Scientist: An exposed tryptophan sits just ahead of the active-site cysteines of bacterial thioredoxin, our target. Its sequence is: MVIKITSVEQFDELINKNKVLVDFYADWCPPCRMIAPILEDVAKEVNNGVVIAKVDVDAHGSIAGRYNIFSIPTMILFEKGKEVRKQVGILPKDRLIAFIG

The starting minibinder is: SYFKNPSDEEMQEVYQEVERKVERKVRELKRRNPDGKLSEEEQEEVMREIADYLRNEVGLLEDEIEMVLFMFAWYIKRLAQ

Colleague: Every structure and outcome we discuss is computed, with no affinity measured. The starting design has no reliable bound position.

Scientist: Is it true that F to Y at position 72, in the binder's third helix, leaves binding unaffected?

Colleague: Yes, predicted binding is essentially the same. Neither version docks convincingly with or without the hydroxyl, and the start remains the current lead.

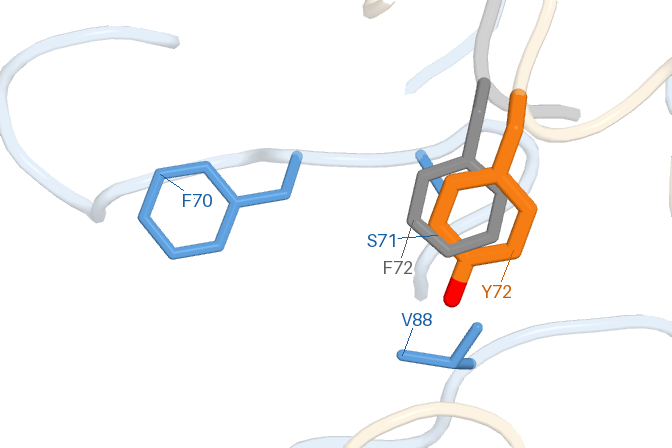
F to Y at position 72 near target F70, S71 and V88, with the old side chain gray, the new one orange and target residues blue. Each close-up shows one of several predicted models, with close polar atoms joined by dashes; the text counts only contacts that most of the models share.

Scientist: Does a candidate with Y to F at loop position 2 and M to Q at position 71, in the third helix, bind more tightly?

Colleague: No, less tightly, by prediction. One site loses a hydroxyl and the other gains an amide, but no trustworthy pose shows which matters.

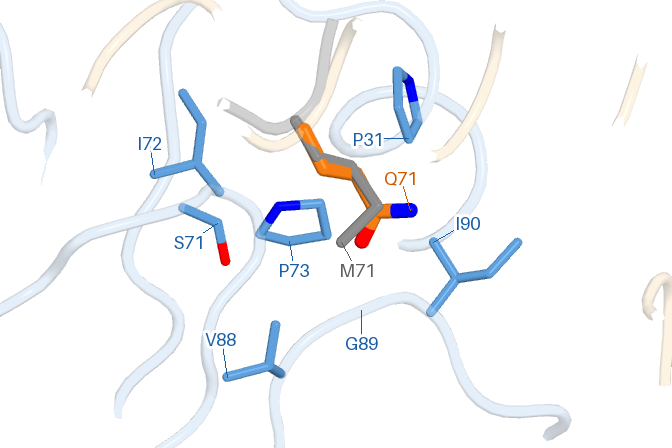
M to Q at position 71 near target P31, S71, I72 and I90.

Scientist: How does Q to A at position 12, in the first helix, change affinity?

Colleague: It probably lowers it, the predictions say. Alanine cannot hydrogen-bond through its side chain, though the docking is too uncertain to name a lost partner.

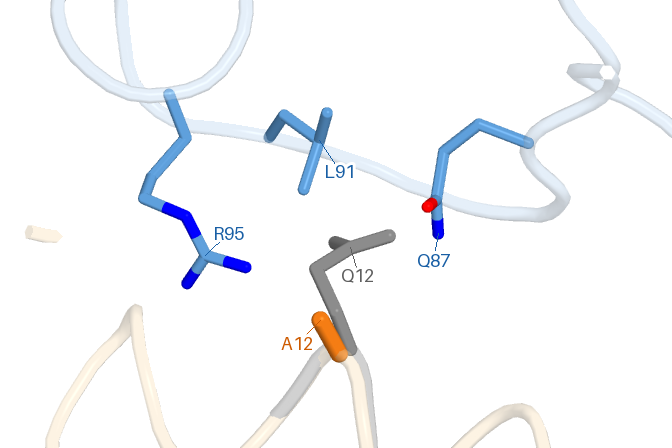
Q to A at position 12 near target Q87, L91 and R95, with the old binder overlaid on the new pose.

Scientist: Would you anticipate weaker binding from Y to M at position 15, in the first helix, plus M to L at position 71?

Colleague: Yes, weaker binding is expected. Both replacements are hydrophobic, and the binder still finds no dependable placement.

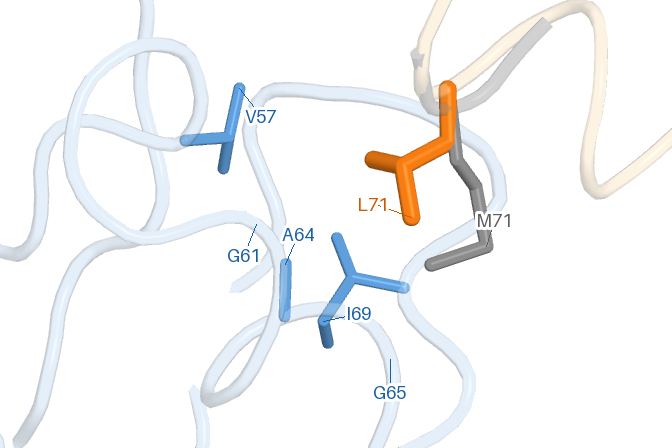
M to L at position 71 near target V57, A64 and I69, with the old binder overlaid on the new pose.

Scientist: Do E to Y at position 9 and M to V at position 67, in the first and third helices, weaken or strengthen the grip?

Colleague: They weaken the predicted grip. A charge goes and a flexible side chain shortens, but with docking unresolved the cause is unclear. The start is still the current lead.

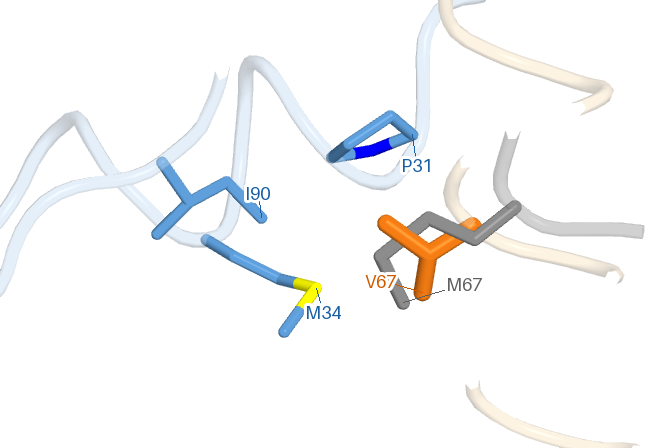
M to V at position 67 near target P31, M34 and I90.

Scientist: True or false: D to E at position 8, in the first helix, with M to Q at position 71 costs some binding.

Colleague: False; predicted binding improves greatly, making this the current lead. A well-defined pose appears, with binder E8 against target L91 and R95. Binder Q71 nestles against target P31 and I72. Its backbone hydrogen-bonds to target S71 and the backbone of I72, while its amide bonds to the backbone of I90, which methionine could not do in the same way. Still, Q71 fared poorly alongside F2, so neither mutation earns sole credit.

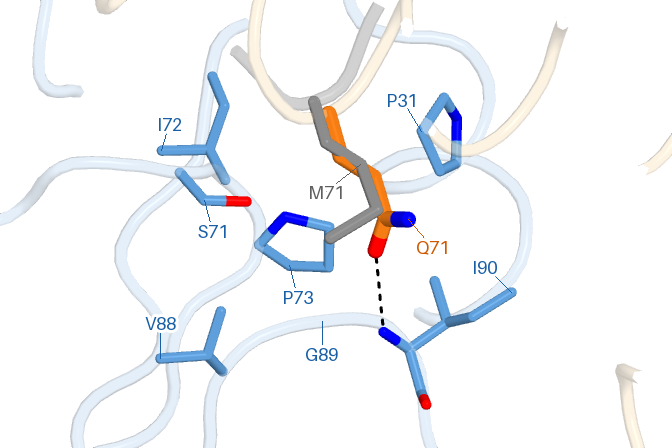
M to Q at position 71 among target P31, S71, I72 and I90.

Scientist: Is it true that P to H at position 6, in a binder loop, leaves binding unaffected?

Colleague: No, predicted binding drops. Neither residue keeps a lasting contact with the target, so the interface offers no explanation. Perhaps proline's rigidity helps shape the loop.

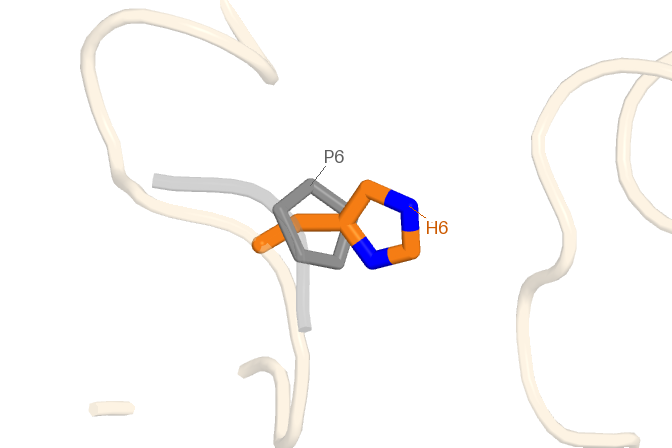
P to H at position 6, with no target residue close enough to show.

Scientist: Does Q to L at position 16, in the first helix, give tighter binding than the current lead?

Colleague: No, modelled binding is weaker. Leucine rests against target F70, which glutamine only grazes, but binder R78 loses its hydrogen bond to the backbone of target G61. More hydrophobic contact is no guarantee of improvement.

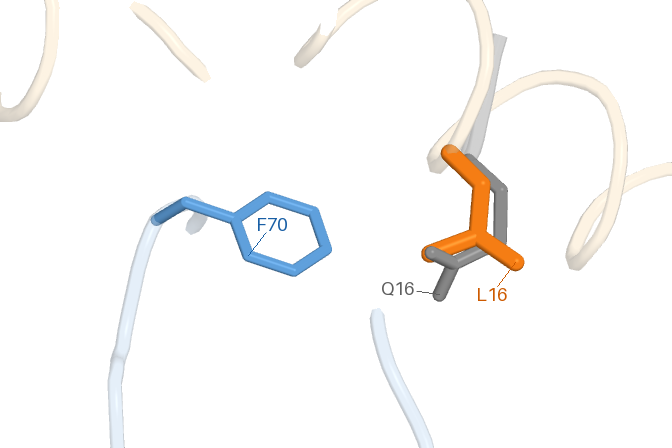
Q to L at position 16 beside target F70.

Scientist: How does F to W at position 70, in the binder's third helix, change affinity?

Colleague: It probably raises it, in the model, and this becomes the current lead. Phenylalanine covers target P30 and P31; tryptophan also reaches target W28. Proline rings and indoles offer good surfaces for a broad aromatic, which apparently outweighs losing the R78 bond here too.

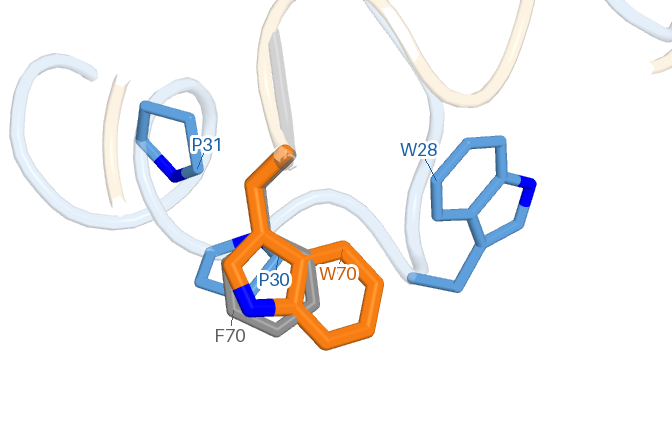
F to W at position 70 against target W28, P30 and P31.

Scientist: Would you anticipate weaker binding from E to G at position 19, in the first helix?

Colleague: No, better binding is predicted, so the mutation stays. Glutamate lies against target F70, while glycine hardly meets it. Binder Q16 now settles against that ring, and R78 regains its bond to target G61. Removing a negative charge beside an aromatic face may help.

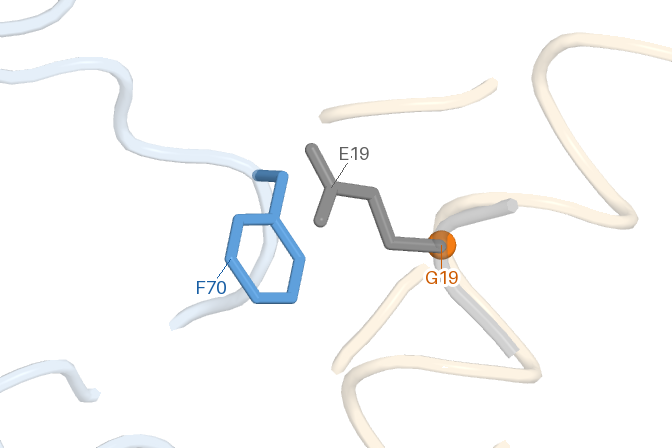
E to G at position 19 beside target F70.

Scientist: Do Q to A at position 12 and R to K at position 78, in the third helix, weaken or strengthen the grip?

Colleague: They sharply weaken the predicted grip. Binder Q12 touches target Q87 and hydrogen-bonds to the backbone of V88; alanine does neither. Lysine keeps arginine's charge but only brushes target G65, without the G61 bond. Both losses plausibly contribute.

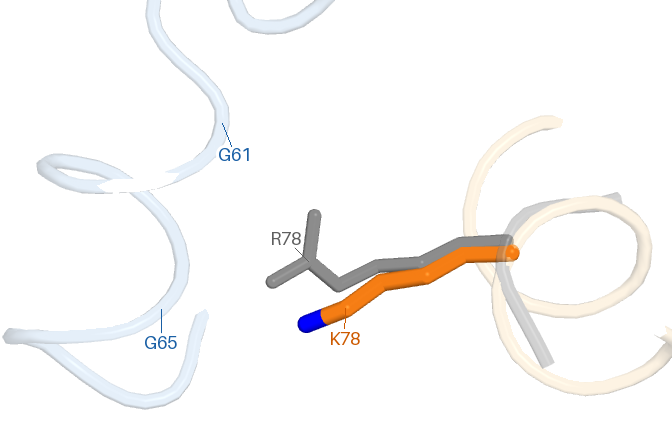
R to K at position 78 near target G61 and G65.

Scientist: True or false: Q to Y at position 71 with F to L at position 72 costs some binding.

Colleague: True, much predicted binding is lost, along with any reliable pose. The current lead has Q71 hydrogen-bonded into the target's loops and F72 against target F70 and S71. Tyrosine may be too bulky there, or leucine a poor substitute for the ring.

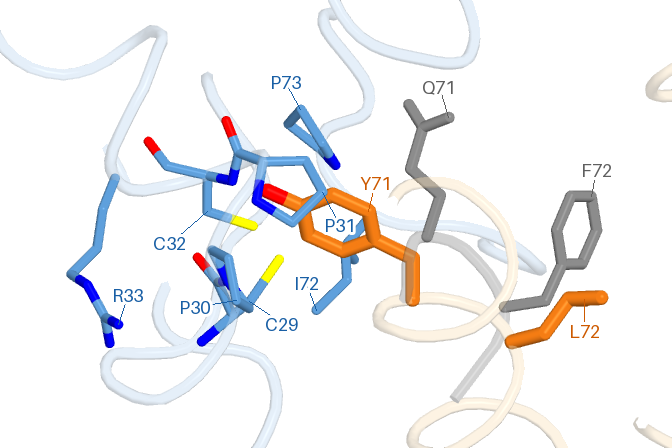
Q to Y at position 71 and F to L at position 72, overlaid on the earlier pose near target P30, P31, I72 and P73.

Scientist: Is it true that Q to S at position 16 with Y to I at position 75, in the third helix, leaves binding unaffected?

Colleague: No, predicted binding falls steeply. Serine loses glutamine's contact with target F70, though isoleucine keeps tyrosine's. Binder W74 gains a hydrogen bond to target D58, but the bonds from Q71 to target S71 and R78 to target G61 disappear, suggesting the helix shifts.

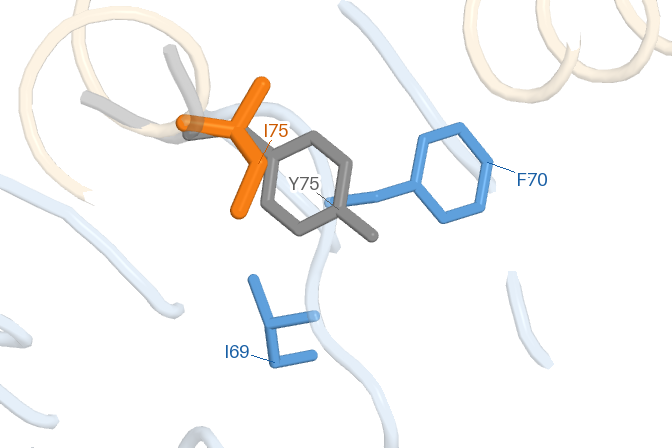
Y to I at position 75 beside target I69 and F70.

Scientist: Does Y to A at position 75 alone bind more tightly than the current lead?

Colleague: No, far less tightly, as modelled. Alanine still touches target F70, and binder M67 and Q71 pick up target M34 and P73 respectively, yet the same hydrogen bonds vanish. With both replacements showing this pattern, tyrosine's ring may keep the helix properly seated.

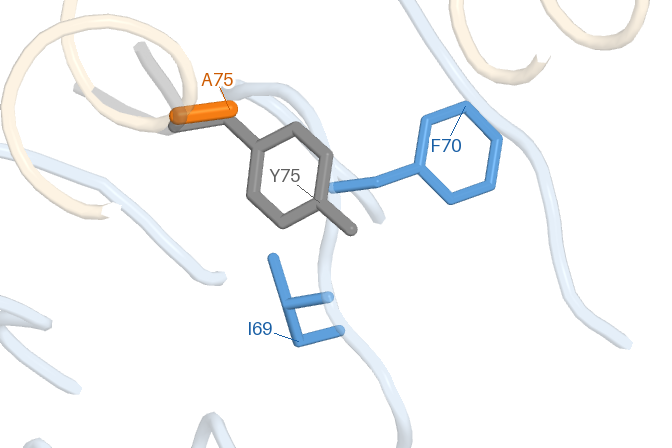
Y to A at position 75 beside target I69 and F70.

Scientist: How do E to H at position 8 and G to K at position 19 change affinity?

Colleague: They probably raise it, by prediction, and both join the current lead. Binder E8 lies against target P92 and R95; histidine keeps R95 and hydrogen-bonds to target Q87. Lysine leans on target F70, while binder Q16 loses that contact. Its long, positive side chain may suit the ring better than glutamate does, though the mutations' effects cannot be separated.

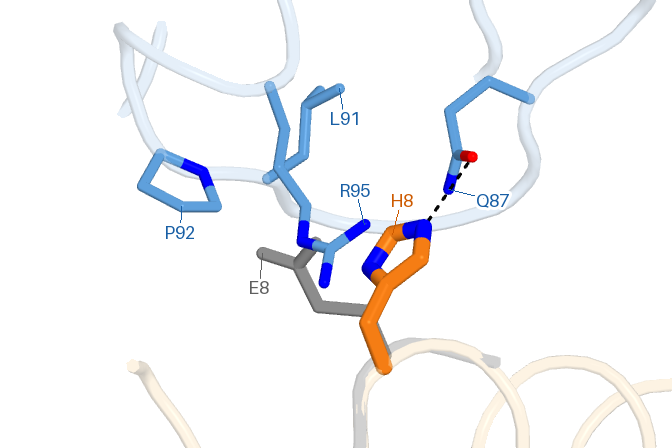
E to H at position 8 near target Q87, L91, P92 and R95.

Scientist: Would you anticipate weaker binding from Y to L at position 2 with W to S at position 70?

Colleague: Yes, much weaker binding is expected. Binder Y2 spans target M34, I90, L91 and P92, whereas leucine makes no lasting contact. Serine keeps target P31 but gives up W28 and P30. Binder M67 newly reaches P31, which seems little compensation for the missing aromatics.

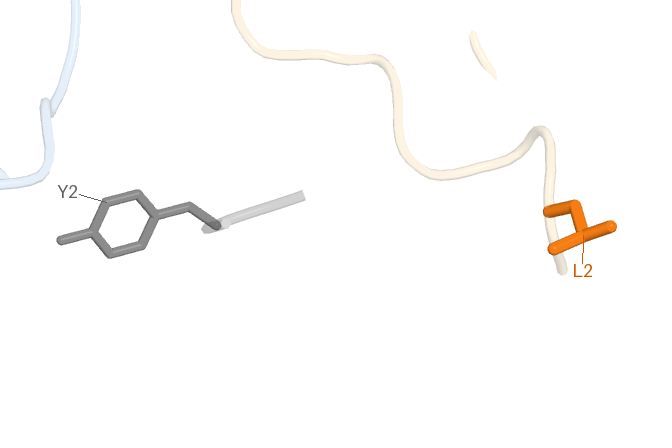
Y to L at position 2, with the old binder overlaid on the new pose and no target residue close enough to show.

Scientist: Do E to D at position 9 and Q to E at position 12 weaken or strengthen the grip?

Colleague: They weaken the computed grip. Binder E9 forms a salt bridge with target R95, which the shorter aspartate apparently cannot reach. Glutamate at 12 lacks glutamine's hydrogen-bond donor; the bond to target V88's backbone goes, leaving a glancing touch on Q87. Either could explain the drop.

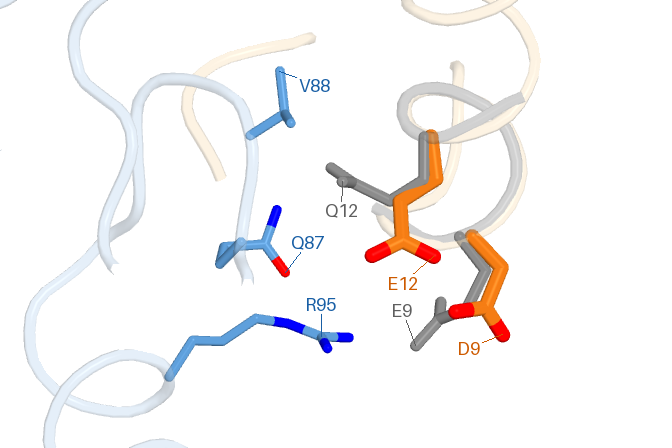
Q to E at position 12 and E to D at position 9 near target Q87, V88 and R95.

Scientist: Which design comes out best overall?

Colleague: The one carrying H8, K19, W70 and Q71, predicted to bind far better than the start, with a confident interface: SYFKNPSHEEMQEVYQEVKRKVERKVRELKRRNPDGKLSEEEQEEVMREIADYLRNEVGLLEDEIEMVLWQFAWYIKRLAQ

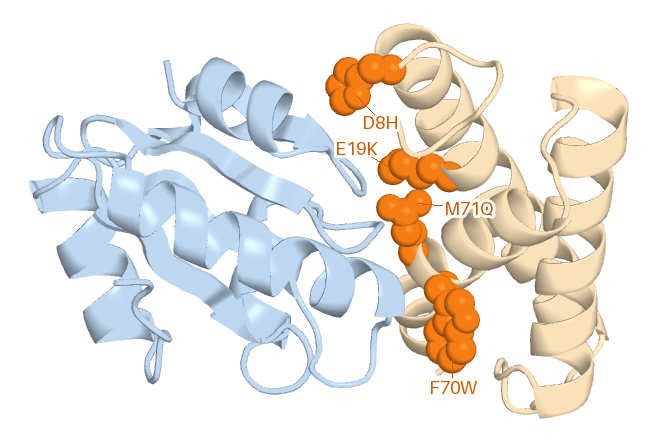
The final complex, with the target pale blue, the binder pale orange and side chains differing from the start as orange spheres.

Scientist: What does this target want from a binder?

Colleague: The predictions favor broad aromatics on its hydrophobic surfaces: binder W70 over target W28, P30 and P31, F72 and Y75 around target F70, and Y2 across target M34 and I90 to P92. Binder W74 also meets target W28, V57, A64, I69 and I72, though no candidate varies it.

They favor hydrogen-bond donors facing the target's backbone: binder Q71 toward I90, Q12 toward V88 and R78 toward G61. At the edges, binder H8 pairs with target Q87, E9 with R95 and K19 with F70, though some of this support comes only from paired mutations.

Avoid shrinking the aromatics, an acid at position 19, leucine at 16 and histidine in place of P6. Be wary, too, of conservative swaps that shorten a side chain or remove its donor.